Scientist: The target is RelE, a translation-repressing toxin from a toxin-antitoxin system of the Patescibacteria group: MNVLLTPAASKQLTKLPRVTHSRIFRKLIFLKENPFVGKSLKRNLKAHYSLRAWPYRILYTIIKNKQIILVTAIEHRQGVYK

The starting binder is an antibody Fv: VH: QVQLKESGPGLVAPSQSLSITCTVSGFSLTSNRVNWIRQPPGKGLEWLGMIGLNGSTTYNSALKSRLSITKDNSKSQVFLKMNSLQTDDTARYYCARAIYDEDYDYFIDYWGQGTLVTVSA VL: DIQMTQTTSSLSASLGDRVTISCRASHDIGGELNWYQQKPDGTLKLLIYYANQLESGVPSRFSGSGSGTDYSLTISNLEQEDVATYFCQQNLDIPTTFGGGTKLEIK

How does it sit on the target?

Colleague: All structures and outcomes here are computed predictions, with no experimental check. H: and L: mark heavy- and light-chain residues, numbered sequentially along each chain; unprefixed residues are the target's.

The Fv covers a largely basic, helical surface. L:Asp93 forms a salt bridge with Arg18, L:Glu32 with Arg23 and Arg26, and H:Asp105 with Arg26, while H:Arg33 pairs with the acidic Glu33. Between these charges, L:Leu92 lies against Val19, L:Ile94 against Phe25 and Ile29, and H:Tyr100 and H:Tyr106 against Phe30. This design is our initial reference, the best so far, on which each candidate is built.

Scientist: How does H:G52L + L:E32D compare with it?

Colleague: It probably outperforms the reference. H:Gly52 only grazes Glu33, whereas leucine rests against Ile29 and Glu33, plausibly filling a gap. The shorter L:Asp32 keeps the salt bridge to Arg26 but lets go of Arg23. Neither substitution can be credited alone, and both enter the reference.

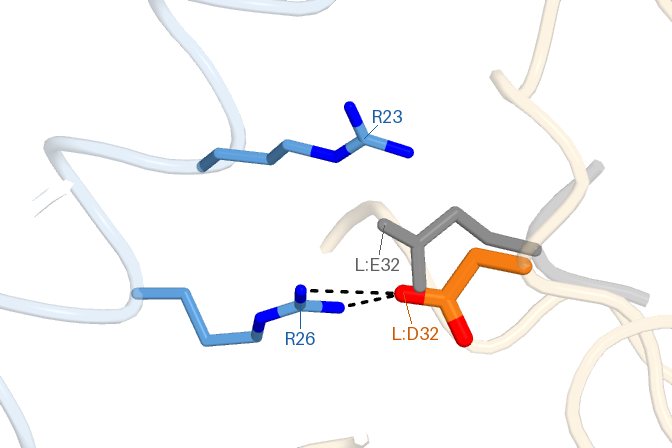
L:E32D near target Arg23 and Arg26, with the old side chain gray, the new one orange and target residues blue. The close-ups each come from a single predicted structure, whose polar contacts are dashed; some don't hold up in repeat predictions, and the text doesn't count them.

Scientist: Does H:L52A + H:D105S affect binding?

Colleague: It seems to: predicted binding weakens sharply. No reliable pose emerges, so any explanation is inferred from the old contacts. Alanine has less reach toward Ile29 and Glu33, and serine lacks the charge that pairs with Arg26.

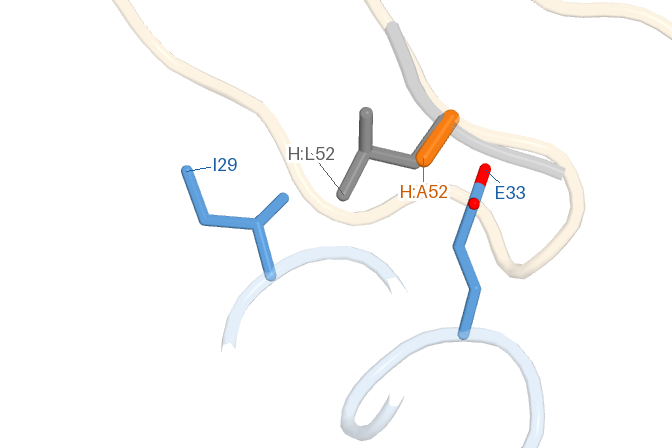
H:L52A laid onto the earlier pose, beside target Ile29 and Glu33.

Scientist: Summarise the consequence of H:L53M + L:G31N.

Colleague: Greatly reduced binding is predicted, with no dependable placement of the Fv. H:Leu53 touches Glu33 and hydrogen-bonds to it through the backbone, which methionine could also do. L:Gly31 has no stable target contact, so the contacts leave this loss unexplained.

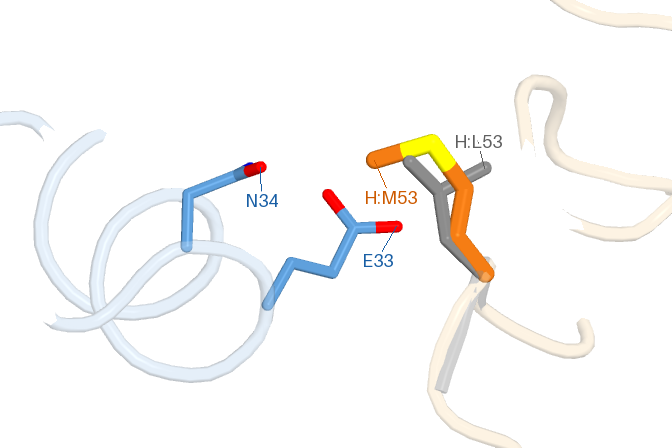
H:L53M laid onto the earlier pose, beside target Glu33 and Asn34.

Scientist: Predict how L:G30N + L:Y50R affects complex formation.

Colleague: It is predicted to be strongly disfavoured, and the pose is uncertain. In the reference, L:Tyr50 and the backbone of L:Gly30 both hydrogen-bond to Arg23. A new arginine could repel that residue, and replacing glycine may reshape the loop.

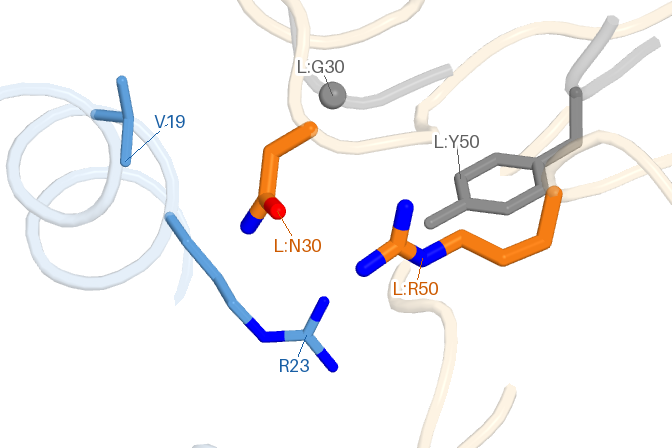
L:Y50R and L:G30N with target Val19 and Arg23.

Scientist: Evaluate H:R33M + L:Y50Q.

Colleague: It probably falls far below the reference. No convincing complex forms, but methionine cannot reproduce the salt bridge from H:Arg33 to Glu33, and glutamine may not reach Arg23 as tyrosine does.

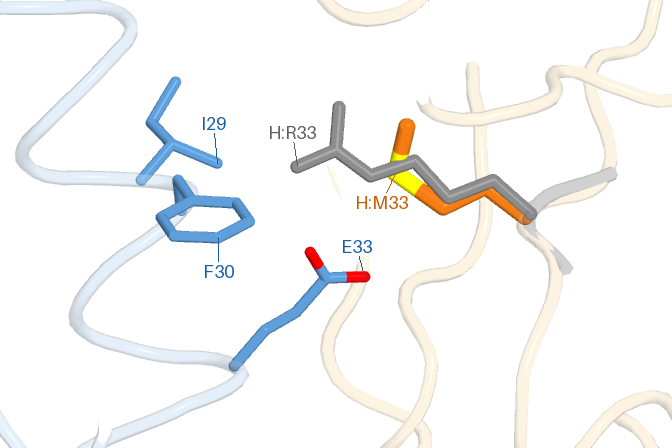
H:R33M laid onto the earlier pose, near target Ile29, Phe30 and Glu33.

Scientist: Tell me whether L:H27W + L:L92Q changes binding.

Colleague: Apparently so: modelled binding is much weaker, with no settled pose. L:His27 lies against Arg18, and L:Leu92 against Val19, Ser22 and Arg23. Tryptophan may crowd the first site, while polar glutamine may cover Val19 poorly.

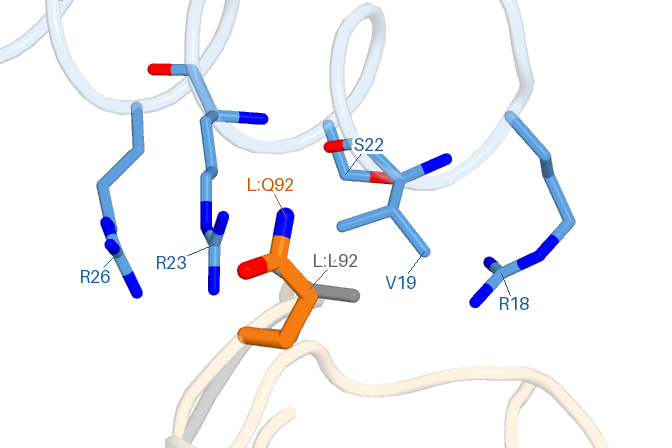
L:L92Q laid onto the earlier pose, near target Val19, Ser22 and Arg23.

Scientist: What is the consequence of H:N54D + L:D93G?

Colleague: Much reduced binding is expected, and the arrangement is unresolved. H:Asn54 hydrogen-bonds to the backbone of Lys32, and aspartate lacks its donor group. Glycine removes the carboxylate with which L:Asp93 holds Arg18 and Ser22. Either loss could matter.

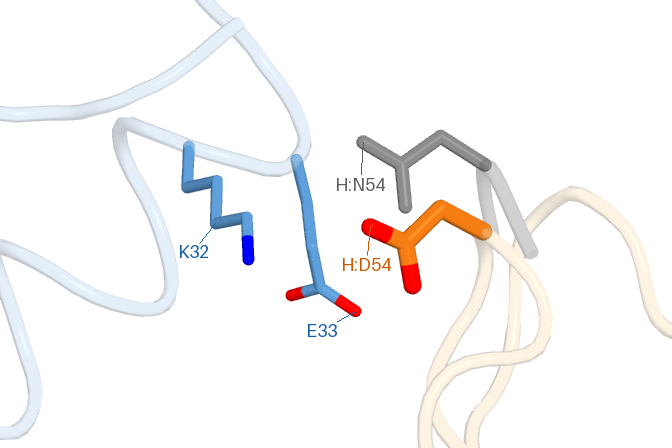
H:N54D with target Lys32 and Glu33.

Scientist: What does H:L53M + H:Y106F do to complex formation?

Colleague: Formation is predicted to be favoured, making this the new reference. H:Met53 keeps leucine's contacts with Glu33 and also reaches Phe30, a good partner for its flexible, sulfur-containing side chain. H:Phe106 stays against Phe30 without the hydroxyl. Elsewhere, H:Asp103 gains a salt bridge to Arg52, while H:Leu52 leaves Ile29 and H:Asn54 loses its bond to Lys32. The earlier loss with H:L53M may therefore stem from L:G31N, although H:Y106F could be compensating here.

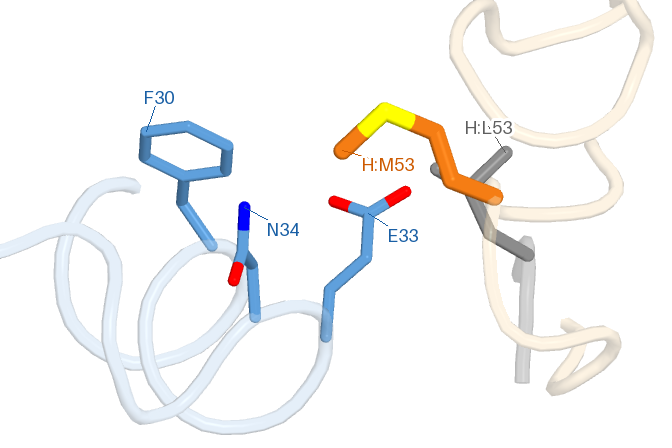
H:L53M with target Phe30, Glu33 and Asn34.

Scientist: How does H:Y100H + L:D93E compare?

Colleague: It probably underperforms the reference by a wide margin, and its placement is unclear. H:Tyr100 hydrogen-bonds to Lys27 while touching Phe30, a span histidine may not manage. Glutamate keeps the charge of L:Asp93, but its extra length could misalign it with Arg18 and Ser22.

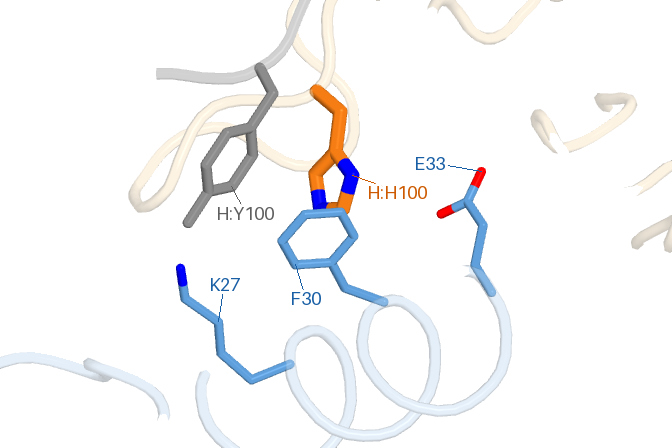
H:Y100H laid onto the earlier pose, near target Lys27, Phe30 and Glu33.

Scientist: Does H:D103E + H:F106E alter binding?

Colleague: It seems to: predicted binding drops steeply, leaving no trustworthy pose. H:D103E lengthens the acid paired with Arg52. H:F106E replaces the ring against Phe30 with a charge, plausibly a poor fit beside a hydrophobic residue and near Glu33.

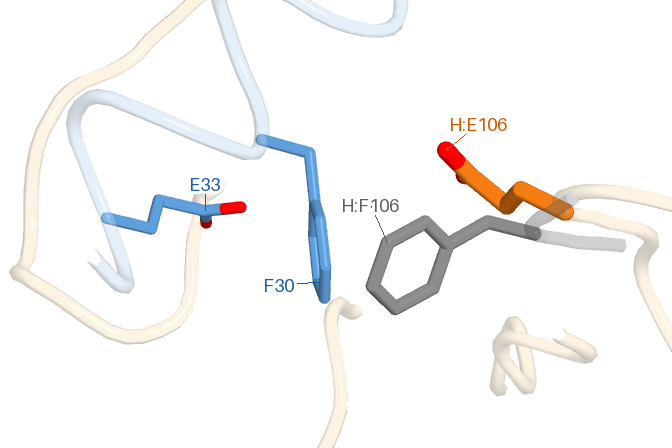
H:F106E with target Phe30 and Glu33.

Scientist: Summarise the effect of H:L52S + H:F106E.

Colleague: Greatly reduced binding is predicted. H:Ser52 touches Glu33, as leucine does, and adds a hydrogen bond to it. H:Glu106 still meets Phe30 and gains a backbone hydrogen bond with Arg26. However, H:Asp105 loses its packing and salt bridge with Arg26, and the new polar contacts apparently do not compensate. Both candidates carrying H:F106E fare badly, which casts suspicion on it without isolating it.

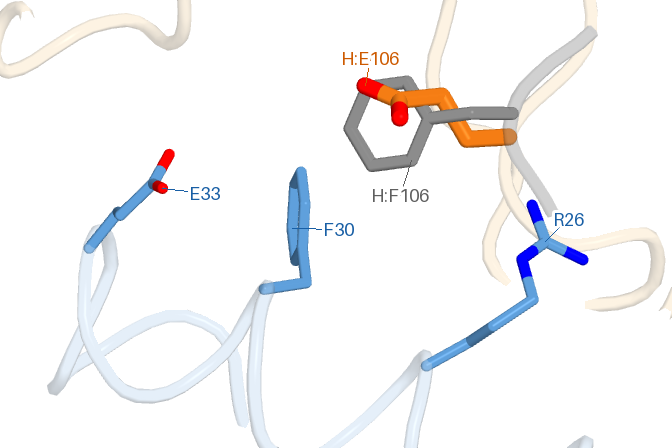
H:F106E with target Arg26, Phe30 and Glu33.

Scientist: Predict the outcome of H:L52Y + H:M53H.

Colleague: Complex formation is predicted to be heavily disfavoured, with no clear binding mode. H:Leu52 and H:Met53 fit around Glu33, with methionine extending to Phe30. Rigid rings side by side may not fit that space.

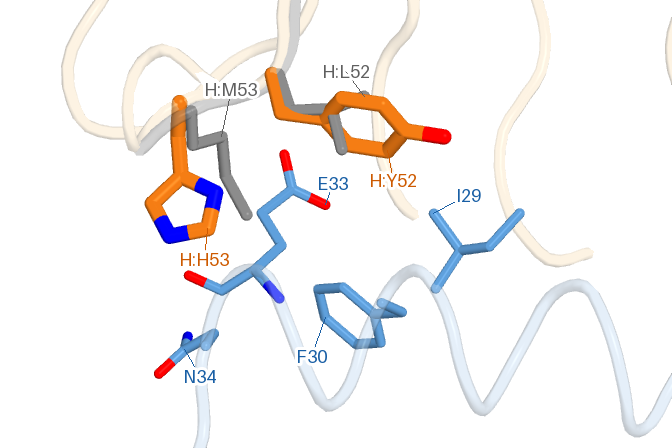
H:M53H and H:L52Y laid onto the earlier pose, near target Ile29, Phe30 and Glu33.

Scientist: Evaluate H:M53R + L:L92W.

Colleague: It probably does far worse than the reference and cannot be placed reliably. Arginine might seem to suit Glu33, but it also puts charge where methionine touches Phe30. Tryptophan may be too large for leucine's place against Val19 and Ser22.

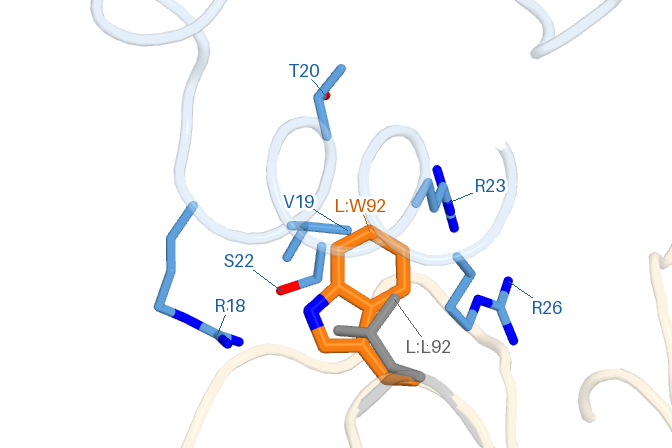
L:L92W laid onto the earlier pose, near target Val19, Ser22 and Arg23.

Scientist: Tell me whether H:R33K + L:N91D affects binding.

Colleague: It appears to: computed binding is far weaker, and the geometry is uncertain. Lysine keeps the charge facing Glu33 but lacks arginine's broad hydrogen-bonding group. L:Asn91 bonds to Arg26 through its backbone, which aspartate retains, so that contact offers no clear explanation.

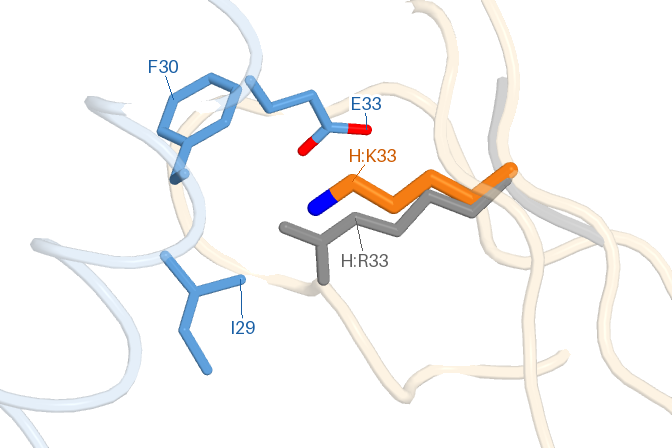
H:R33K laid onto the earlier pose, near target Ile29, Phe30 and Glu33.

Scientist: What follows from L:H27L + L:D32Y?

Colleague: Reduced binding is predicted. L:His27 only brushes Arg18, and leucine finds no lasting contact. L:Tyr32 rests against Trp54 but gives up aspartate's salt bridge to Arg26, and L:Tyr50 loses its bond to Arg23. Those losses may outweigh a new salt bridge between H:Asp105 and Lys27.

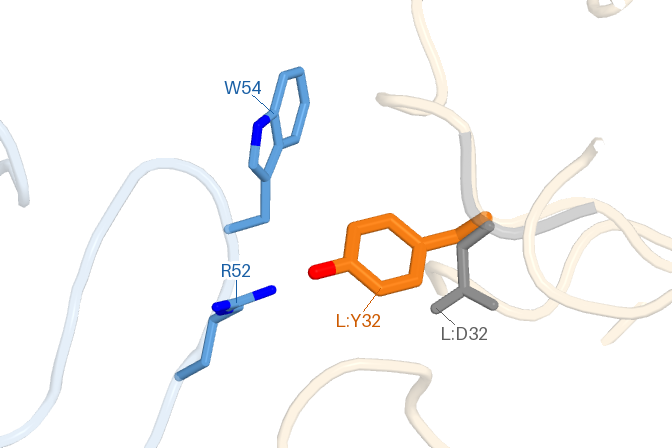
L:D32Y, with the old binder laid onto the new pose, near target Arg52 and Trp54.

Scientist: How does H:D105I + L:Y50L affect complex formation?

Colleague: It is predicted to be strongly disfavoured, with no credible pose. These hydrocarbon side chains can supply neither the salt bridge to Arg26 nor the hydrogen bond to Arg23, probably leaving those arginines short of polar partners.

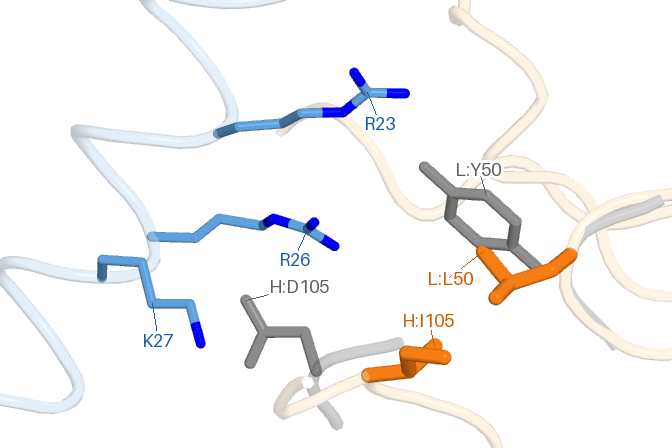
H:D105I and L:Y50L laid onto the earlier pose, near target Arg23, Arg26 and Lys27.

Scientist: How does H:Y100I + L:N91K compare?

Colleague: It probably trails the reference badly, and its orientation is unresolved. Isoleucine removes the ring against Phe30 and the hydroxyl available to Lys27. Lysine brings positive charge to a position whose backbone binds Arg26, possibly repelling it.

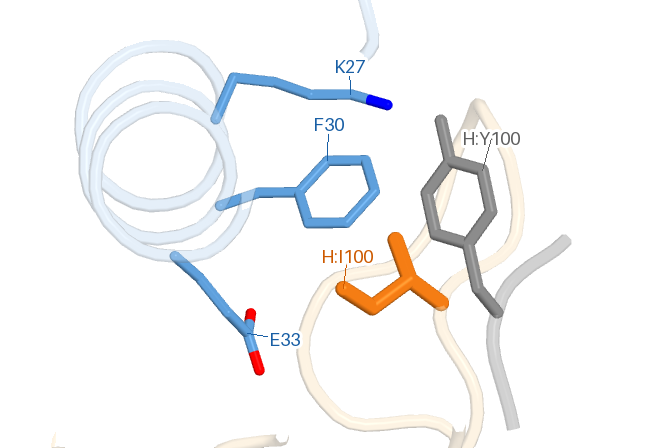
H:Y100I laid onto the earlier pose, near target Lys27, Phe30 and Glu33.

Scientist: Does L:I94L + L:P95R change binding?

Colleague: It seems to: predicted binding improves, and both substitutions are kept. In the reference, L:Ile94 only skims Ile29, whereas leucine settles against Phe25, Arg26 and Ile29, so its different branching may fit better. Neither L:Pro95 nor L:Arg95 contacts the target consistently, but removing proline could let the loop adjust, so the credit cannot be divided. The gain comes despite L:Asp28 losing its backbone bond to Arg18.

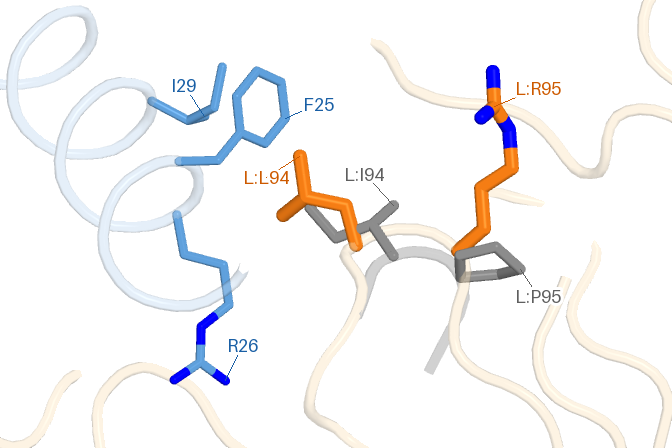
L:I94L and L:P95R with target Phe25, Arg26 and Ile29.

Scientist: Which design is best overall?

Colleague: That candidate, whose sequence is: VH: QVQLKESGPGLVAPSQSLSITCTVSGFSLTSNRVNWIRQPPGKGLEWLGMILMNGSTTYNSALKSRLSITKDNSKSQVFLKMNSLQTDDTARYYCARAIYDEDYDFFIDYWGQGTLVTVSA VL: DIQMTQTTSSLSASLGDRVTISCRASHDIGGDLNWYQQKPDGTLKLLIYYANQLESGVPSRFSGSGSGTDYSLTISNLEQEDVATYFCQQNLDLRTTFGGGTKLEIK

It carries H:G52L + H:L53M + H:Y106F + L:E32D + L:I94L + L:P95R. It is predicted to bind far better than the start, with moderate confidence in the modelled interface.

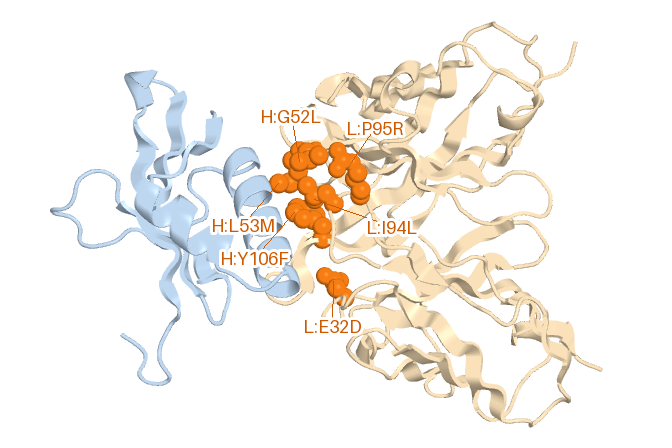
The whole final complex, with the target pale blue, the binder pale orange and side chains that differ from the start as orange spheres.

Scientist: What does this target want from a binder?

Colleague: The predictions favour matched charges around close hydrophobic packing. Acids meet the target's arginines: L:Asp93 at Arg18, L:Asp32 and H:Asp105 at Arg26, and H:Glu102 and H:Asp103 at Arg52. H:Arg33 answers Glu33, while L:Tyr50 and H:Tyr100 offer hydrogen bonds to Arg23 and Lys27.

For packing, they favour aromatic H:Tyr100 and H:Phe106 with flexible H:Met53 around Phe30. Medium-sized hydrophobic side chains suit the rest: H:Leu52 against Glu33, L:Leu92 against Val19, and L:Leu94 against Phe25 and Ile29.

They argue against removing the arginines' polar partners, putting positive charge beside Arg23 or Arg26, placing charges against Phe30, or swapping those leucines for bulky rings. Even charge-preserving substitutions appear in poor candidates. Because the substitutions come in pairs, each single-position preference remains an inference.